Supplementary Note: Residue swaps in a 73-residue minibinder against a bacterial glutathione S-transferase

A tryptophan on a helix, a broad aromatic surface with lysine and arginine side chains nearby, is the most distinctive feature of the site studied here. It belongs to a bacterial glutathione S-transferase, a family of enzymes that attach glutathione to other molecules. The binder is a small single-chain protein. Both chains are numbered sequentially.

Target sequence: MSDLTLVIGNKAYSSWSLRPWLALKQAGLPFREILVPLRQPDTKERVLAHSPSGKVPCLLHGNRTIWDSLAICEYVAELDPAAGLWPDDAHARAVARSVSAEMHAGFAGLRGNMPMDLKADHPGEGRTPESEADIARVIALWTETRRRFGQNGPFLFGRFTIADAMFAPVVTRFTTYDVTVDETVRAYMDTVLALPAMRDWIAAAKAEEWVIAP

Starting binder sequence: SDDRSRRRFYFINLQDADGKTVALRSRFVSLDEARAAALSVFDSVDHDELTAYFFPDDDDDGEPPVSSIRLRR

Folding the sequences together gives this model.
Amino acid sequence: MSDLTLVIGNKAYSSWSLRPWLALKQAGLPFREILVPLRQPDTKERVLAHSPSGKVPCLLHGNRTIWDSLAICEYVAELDPAAGLWPDDAHARAVARSVSAEMHAGFAGLRGNMPMDLKADHPGEGRTPESEADIARVIALWTETRRRFGQNGPFLFGRFTIADAMFAPVVTRFTTYDVTVDETVRAYMDTVLALPAMRDWIAAAKAEEWVIAP
Amino acid sequence: SDDRSRRRFYFINLQDADGKTVALRSRFVSLDEARAAALSVFDSVDHDELTAYFFPDDDDDGEPPVSSIRLRR
């Protein structure tokens, strides 16, 4: 049995949980899940039983506890270097970390106005000057990254990396909210959505009984 | 562009006496709006008592409720 346990929120809604979950899956590392239902009066208490930050996701590995989605992804990359979760080229790897950190720390307009929701379609919703600016930045970032580093494969840096895991929730947001994109961006989004792990997450999310209504 | 100190939204979780969720509603711009929605839902359902929990509507945060009210007939 694997000694890895990932503590996550509802799969339909928890963008932060998807990121390290996808990294673990793409690395082929076995792990157990503990799902904590979000938006319950006892959510904080239940999360704090596992996570010192009081937030999901949190990775348990033996007596080690790793929290923060990007920190978990870095930890996974160290556990299995052969998975190649960062680019081999030093320049590409530096950029991969930069765009991952940008996604981790930013895009508040997009995240606040177009929350992840795998159980519904919200065409045309969530458009504000702030979310539009964030959409434009993401599209520019994906386009430029793939132009510079993505020539040898269908992901941002060619093969799947943590950068793709960090942006996978945005791919779902663009789908749910029907964001207009060109053929190049559409192809990238389709590549991410076609991952067997992404299909599994989305299927599990749609099977969850919890629904958050406007 | 946006920063993370901008206005938060609120959501409500209305629970029966057994702690079962009866309704979840989200994206209220103020606690006053959330409270009005909780009362409206309570008036529309066939329950003698509900507890309404009010939360910040934050992405993935497990924040505790900022308040609660007990609704009774």

The tryptophan is target Trp16. Around it lie a helical stretch (Thr43, Lys44, Val47), a loop from Leu38 to Pro41, a second loop from Gly54 to Val56, a segment from Arg111 to Pro115, and the tail from Trp210 to Pro214. No binding was measured: structures and outcomes alike come from computational prediction. Each candidate is compared with the baseline, meaning the best design so far. For the starting design, the model settles on no confident placement against the target.

1. The first candidate carries G62T, in a binder loop. With no confident starting placement, no contacts can be assigned to Gly62. Looking at G62T, the predicted binding verdict is favorable, and the swap joins the baseline. Thr62 now rests against target Thr43, hydrogen-bonds to target Lys44, and uses its side chain to hydrogen-bond to the backbone of target Gly54. A likely reason is that threonine offers a small polar side chain where glycine has none.

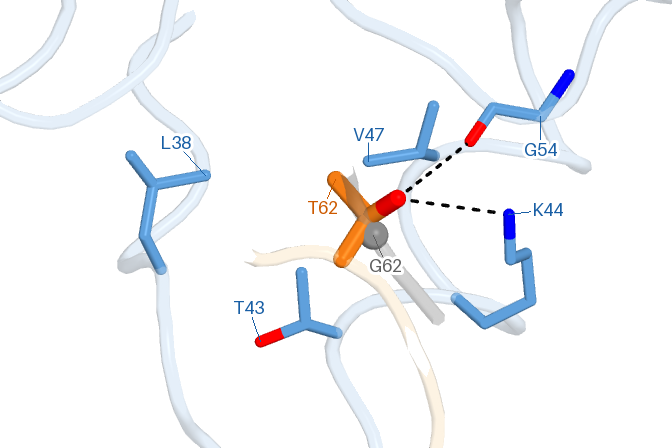
Close-up of G62T, with the old side chain in gray, the new one in orange, and target residues Leu38, Thr43, Lys44, Val47 and Gly54 in blue. Each close-up shows one of several predicted models, with close polar atoms joined by dashes; only those that persist from model to model count as bonds in the text.

2. This candidate combines Y53L, D60S and T62L. In the baseline, Tyr53 packs against target Pro41, Asp60 lies against target Lys55 and forms a salt bridge with it, and Thr62 makes the contacts just described. If Y53L, D60S and T62L are made together, predicted binding is likely to be far poorer, so the baseline stands. The model no longer finds a confident placement, leaving no new contacts to read. Losing an aromatic ring, a charge and a polar group may all matter, but the shares cannot be separated.

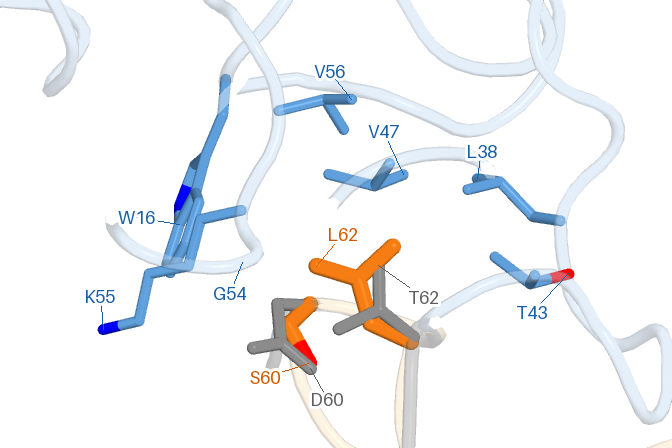
Close-up of T62L and D60S, with target residues Trp16, Leu38, Thr43, Val47, Gly54, Lys55 and Val56.

3. The swap is D61G, in the same loop. Asp61 packs against target Leu38 and Arg39, forms a salt bridge with Arg39, and shares a backbone-to-backbone hydrogen bond with it. As long as D61G is included, the binder is predicted to outbind the running best, and the swap is kept. Gly61 retains only the backbone bond. Elsewhere, binder Phe11 reaches target Ile212, Leu24 reaches target Val211, and the backbone of Pro56 hydrogen-bonds to target Arg39. These gains may repay the lost salt bridge, though the contacts do not prove it.

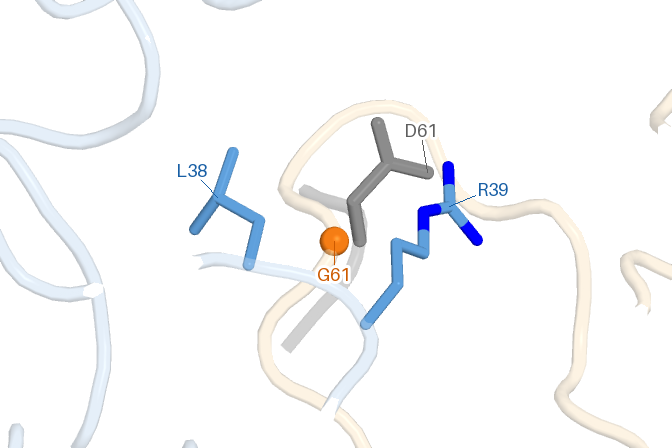
Close-up of D61G, with target residues Leu38 and Arg39.

4. The swap is T62D. Thr62 rests against target Thr43 and hydrogen-bonds through its side chain to the backbone of target Gly54. Comment attached to T62D: it seems to hurt predicted binding badly, and the baseline is unchanged. Asp62 forms salt bridges with target Lys44 and Lys55 and packs against Lys55, while binder Glu63 also pairs with Lys55. The threonine contacts disappear, as does the Pro56 backbone bond to Arg39. Opposite charges do meet here, so the contacts leave so large a drop unexplained.

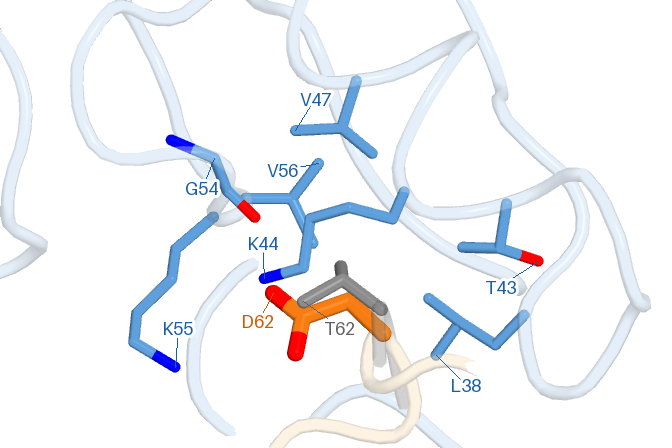
Close-up of T62D, with target residues Leu38, Thr43, Lys44, Val47, Gly54, Lys55 and Val56.

5. This candidate combines L24M, D60Y and S68E. Leu24 packs against target Trp210, Val211 and Ile212 and shares a backbone-to-backbone bond with target Ala213. Asp60 hydrogen-bonds to target Trp16 and both packs against and forms a salt bridge with target Lys55. Ser68 has no steady target contact. Record, substitution set L24M, D60Y, S68E; predicted standing against the running best: outperforms it. All three are carried forward. Met24 keeps Trp210, Ile212 and the backbone bond, Tyr60 lies against Trp16 and Lys55, and Glu68 touches nothing steadily. Tyrosine's ring may suit Trp16, but the trio's benefit cannot be assigned to one member.

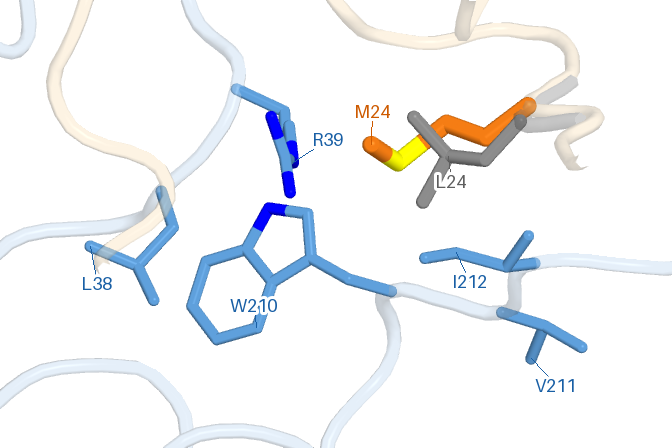
Close-up of L24M, with target residues Leu38, Arg39, Trp210, Val211 and Ile212.

6. The swap is D58K. The backbone of Asp58, a loop residue, hydrogen-bonds to target Arg39. Looking at D58K, the predicted binding verdict is strongly unfavorable, and the baseline stays. Lys58 has no steady target contact. Neighboring Asp59 loses its hydrogen bond to and packing against target Trp16, along with its salt bridge to target Arg111. Placing a positive charge near Arg39 probably causes repulsion.

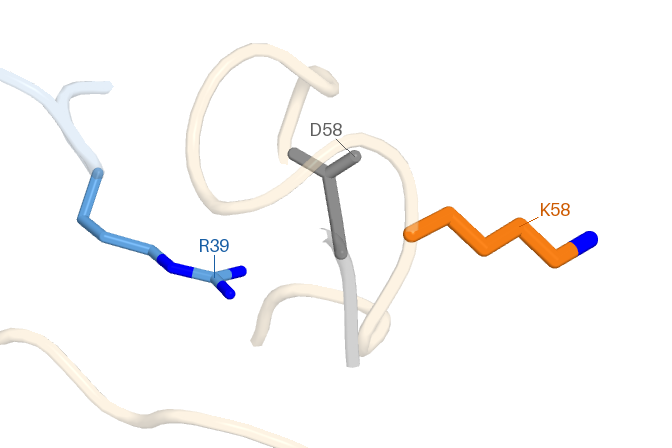
Close-up of D58K, with target residue Arg39.

7. The swap is M24L, which tests one member of the earlier trio by reversing it. Met24 packs against target Trp210 and Ile212 and keeps its backbone bond to target Ala213. If M24L is made, binding to the target is predicted to be poorer, and methionine stays. Leu24 makes the same listed contacts, but binder Phe11 loses target Ile212. Position 24's own contacts do not explain the result; the loss at Phe11 may contribute.

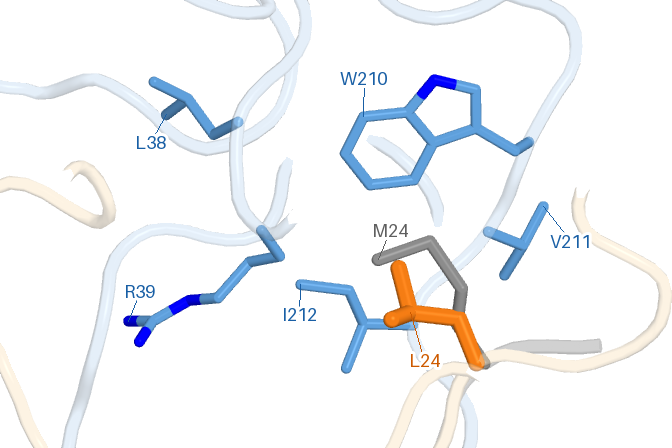
Close-up of M24L, with target residues Leu38, Arg39, Trp210, Val211 and Ile212.

8. The swap is T62D again, now alongside Met24, Tyr60 and Glu68. Thr62 still rests against target Thr43 and bonds through its side chain to the Gly54 backbone. As long as T62D is included, the binder is predicted to track the running best closely; the baseline keeps threonine. Asp62 pairs with target Lys44 and Lys55, and binder Asp59 gains a salt bridge with target Arg173. Here the added charge pairing may offset the lost threonine contacts, so the effect of this swap appears to depend on its surroundings.

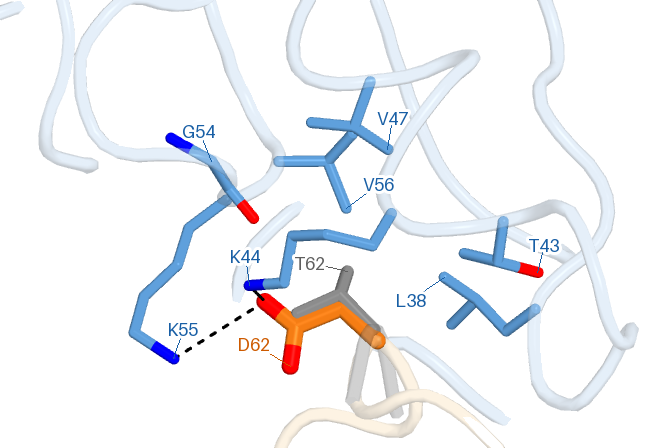
Close-up of T62D in the later baseline, with target residues Leu38, Thr43, Lys44, Val47, Gly54, Lys55 and Val56.

9. The swap is R27V, on a binder strand. The Arg27 side chain hydrogen-bonds to the backbone of target Gly112 and Asn113. Comment attached to R27V: it seems to hurt predicted binding, and arginine stays. Val27 has no steady target contact. Binder Asp59 gains packing against target Arg111, while Pro65 loses target Pro41. Valine's nonpolar side chain cannot replace arginine's hydrogen bonds, a likely reason for the decline.

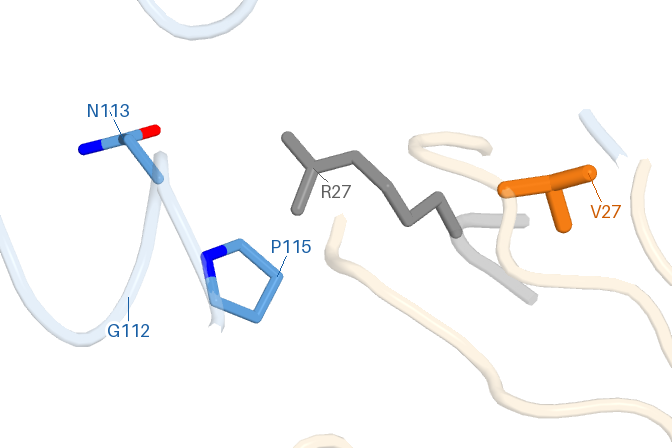
Close-up of R27V, with target residues Gly112, Asn113 and Pro115.

10. The swap is F9Q, in a binder loop. Phe9 makes only a marginal contact with target Gly112. Record, substitution F9Q; predicted standing against the running best: outperforms it. Glutamine is carried forward. Gln9 has no steady target contact, and binder Asn13 loses a hydrogen bond to target Gln40. The contacts therefore do not account for the gain; a polar residue may simply suit this sparsely contacted position better than a large nonpolar ring.

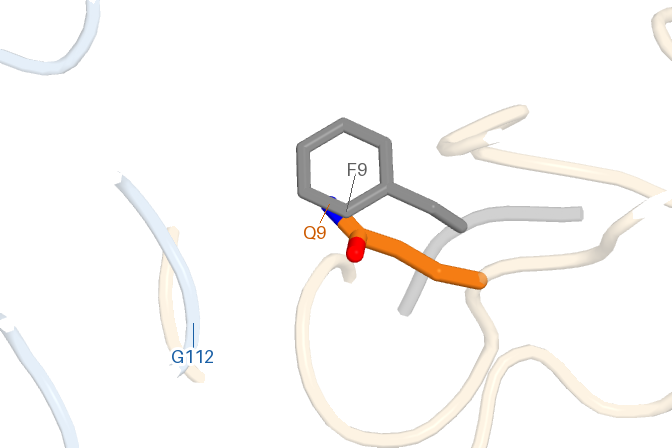
Close-up of F9Q, with target residue Gly112.

11. The swap is Y53D, on a binder strand. Tyr53 packs against target Pro41. Looking at Y53D, the predicted binding verdict is strongly unfavorable, and tyrosine stays. Asp53 has only a trace of contact with Pro41. Asn13 regains its bond to target Gln40 and Ser26 gains a backbone-to-backbone bond with target Ala213, but Arg25 loses the Pro214 backbone and Arg27 loses both the Gly112 backbone and Asn113. A small charged side chain is probably a poor substitute for an aromatic ring against proline.

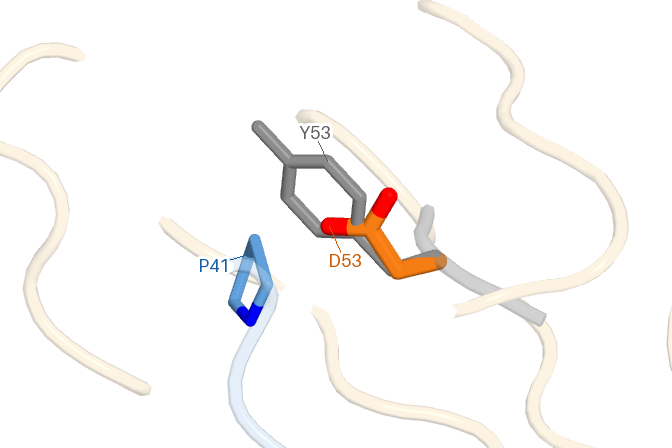
Close-up of Y53D, with target residue Pro41.

12. The swap is D57F, in a loop. Asp57 forms a salt bridge with target Arg39. If D57F is made, binding to the target is predicted to be poorer, and aspartate stays. Phe57 only grazes target Gly112. Gains appear at Asn13 (to Gln40), Ser26 (backbone to backbone with Ala213) and Arg27 (a salt bridge with target Glu125), while Arg25 loses the Pro214 backbone and Arg27 loses the Gly112 backbone and Asn113. Phenylalanine has no charge to pair with Arg39, which likely matters.

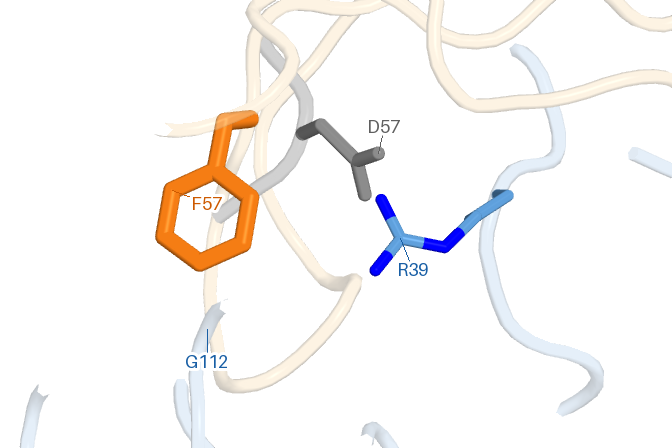
Close-up of D57F, with target residues Arg39 and Gly112.

13. The swap is E63W, in the loop facing the target's lysines. Glu63 forms a salt bridge with target Lys44. As long as E63W is included, the binder is predicted to underperform the running best by a wide margin, and glutamate stays. Trp63 finds no steady target contact, binder Phe55 loses target Pro41, and Asp59 loses its hydrogen bond to target Trp16. A bulky neutral side chain cannot replace the negative charge opposite Lys44, a plausible part of the loss.

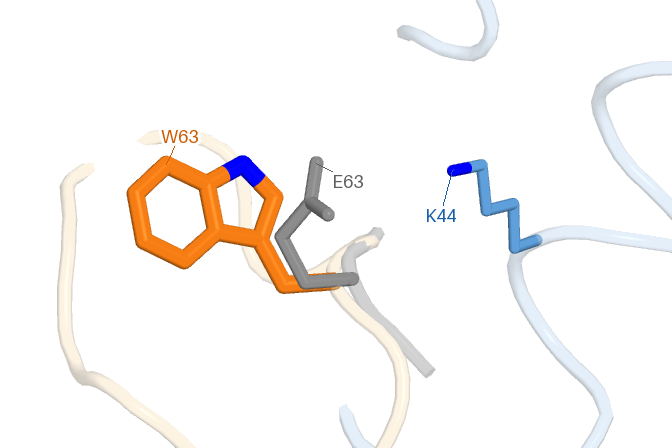
Close-up of E63W, with target residue Lys44.

14. The swap is F11H, on a binder strand. Phe11 packs against target Arg39 and Ile212. Comment attached to F11H: it seems to hurt predicted binding, and phenylalanine stays. His11 packs against and hydrogen-bonds to Arg39 but loses Ile212. Gln9 gains a side-chain bond to the Gly112 backbone; Arg27 loses that backbone and Asn113, and the Pro56 backbone loses Arg39. Histidine's greater polarity probably suits isoleucine less well.

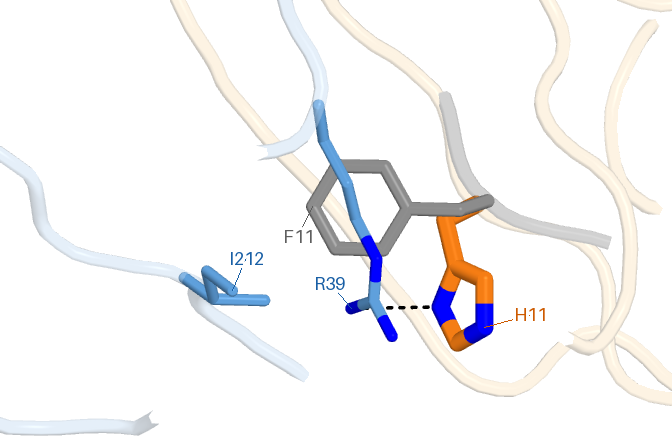
Close-up of F11H, with target residues Arg39 and Ile212.

15. The swap is M24E. Met24 packs against target Arg39, Trp210 and Ile212 and shares a backbone-to-backbone bond with target Ala213. Record, substitution M24E; predicted standing against the running best: underperforms it by a wide margin. Methionine stays. Glu24 packs against target Val211 and Ile212 and bonds through its side chain to the Ile212 backbone, but the Ala213 bond is gone. Asn13 loses the Arg39 backbone, Arg25 the Pro214 backbone, and Arg27 Asn113. A charged side chain is probably a poor match for this largely nonpolar patch.

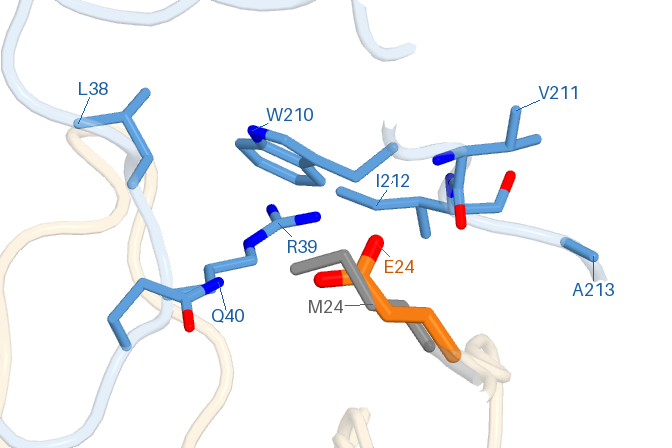
Close-up of M24E, with target residues Leu38, Arg39, Gln40, Trp210, Val211, Ile212 and Ala213.

16. The swap is T62N. Thr62 rests against target Thr43 and bonds through its side chain to the Gly54 backbone. Looking at T62N, the predicted binding verdict is strongly unfavorable, and threonine stays. Asn62 keeps the Gly54 bond, adds a backbone-to-backbone bond with target Lys44 and packs against target Lys55, but no longer touches Thr43. Asn13 gains Gln40, while Arg27 loses the Gly112 backbone and Asn113, and Asp58 loses a salt bridge with Arg39. The local contacts do not explain the drop; the losses elsewhere may contribute.

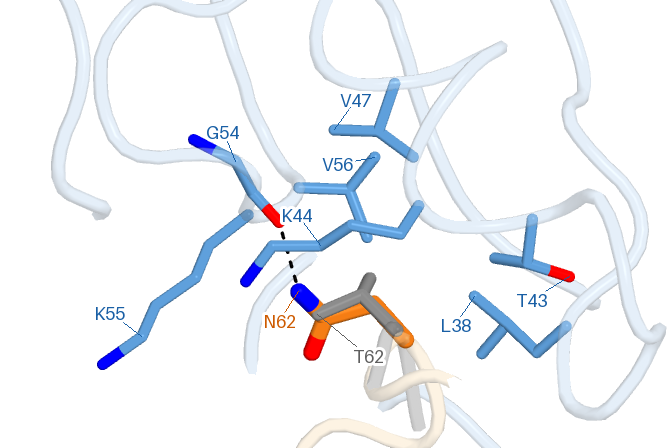
Close-up of T62N, with target residues Leu38, Thr43, Lys44, Val47, Gly54, Lys55 and Val56.

17. This candidate combines D2R, Q9M and F11V. Asp2 and Gln9 have no steady target contact; Phe11 packs against target Arg39 and Ile212. If D2R, Q9M and F11V are made together, predicted binding is likely to be comparable, and the baseline is retained. Arg2 and Met9 still touch nothing steadily, while Val11 keeps Arg39 but loses Ile212. Ser26 gains its backbone bond to Ala213, Gln15 loses target Pro41, and Arg25 loses the Pro214 backbone. Valine remains nonpolar, which may limit the cost, but the three effects cannot be separated.

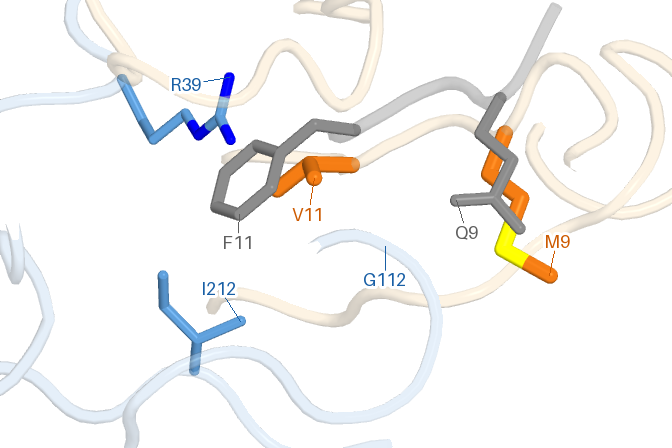
Close-up of F11V and Q9M, with target residues Arg39, Gly112 and Ile212.

The overall best design is therefore the baseline reached with F9Q. It differs from the start by F9Q, L24M, D60Y, D61G, G62T and S68E, and is predicted to bind far better than the start, with a confidently modelled interface.

Final binder sequence: SDDRSRRRQYFINLQDADGKTVAMRSRFVSLDEARAAALSVFDSVDHDELTAYFFPDDDYGTEPPVSEIRLRR

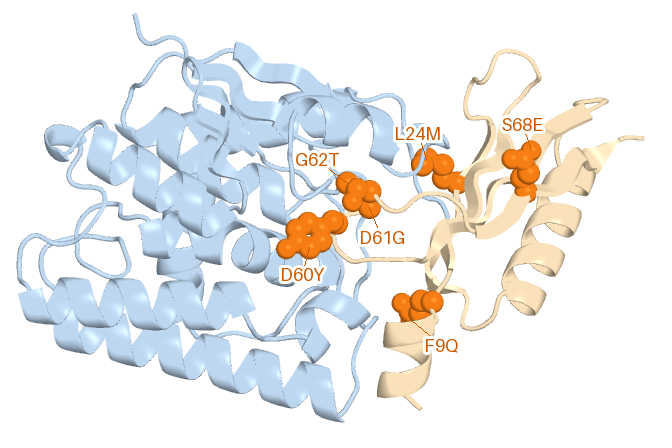
The whole final complex, with the target in pale blue, the binder in pale orange, and the side chains that differ from the start as orange spheres.

What this target wants from a binder, as far as the predictions go, is a mixed surface. Toward the target's tail, they favor methionine at binder position 24: leucine is poorer and glutamate much poorer. Position 11 favors a nonpolar side chain, since histidine is poorer than phenylalanine, while valine holds level only in combination with other swaps. At position 53, a tyrosine against target Pro41 is favored over aspartate; leucine there was tried only within a failing set.

The target's basic residues call for negative charge in the right places. Asp57 faces Arg39 and Glu63 faces Lys44, and neutral aromatic replacements at either are disfavored. Lysine at position 58, near Arg39, is best avoided. Yet more acid is not always better: glycine is favored over aspartate at position 61, where the backbone bond to Arg39 survives. Tyrosine at position 60 can lie against Trp16 and Lys55, although its own contribution is not isolated.

Arg27 is worth keeping for its hydrogen bonds to the target backbone near Gly112. At position 62, threonine is the safest choice: asparagine is much poorer, aspartate ranges from much poorer to level depending on the surrounding sequence, and leucine fails in company. Position 9, with little contact, favors glutamine over phenylalanine, for reasons the contacts do not show. In short, the predictions favor nonpolar packing near the tail, acids opposite Arg39 and Lys44, and a small polar residue beside Thr43 and Gly54, and they warn against charge in the nonpolar patch or bulk in place of a salt bridge.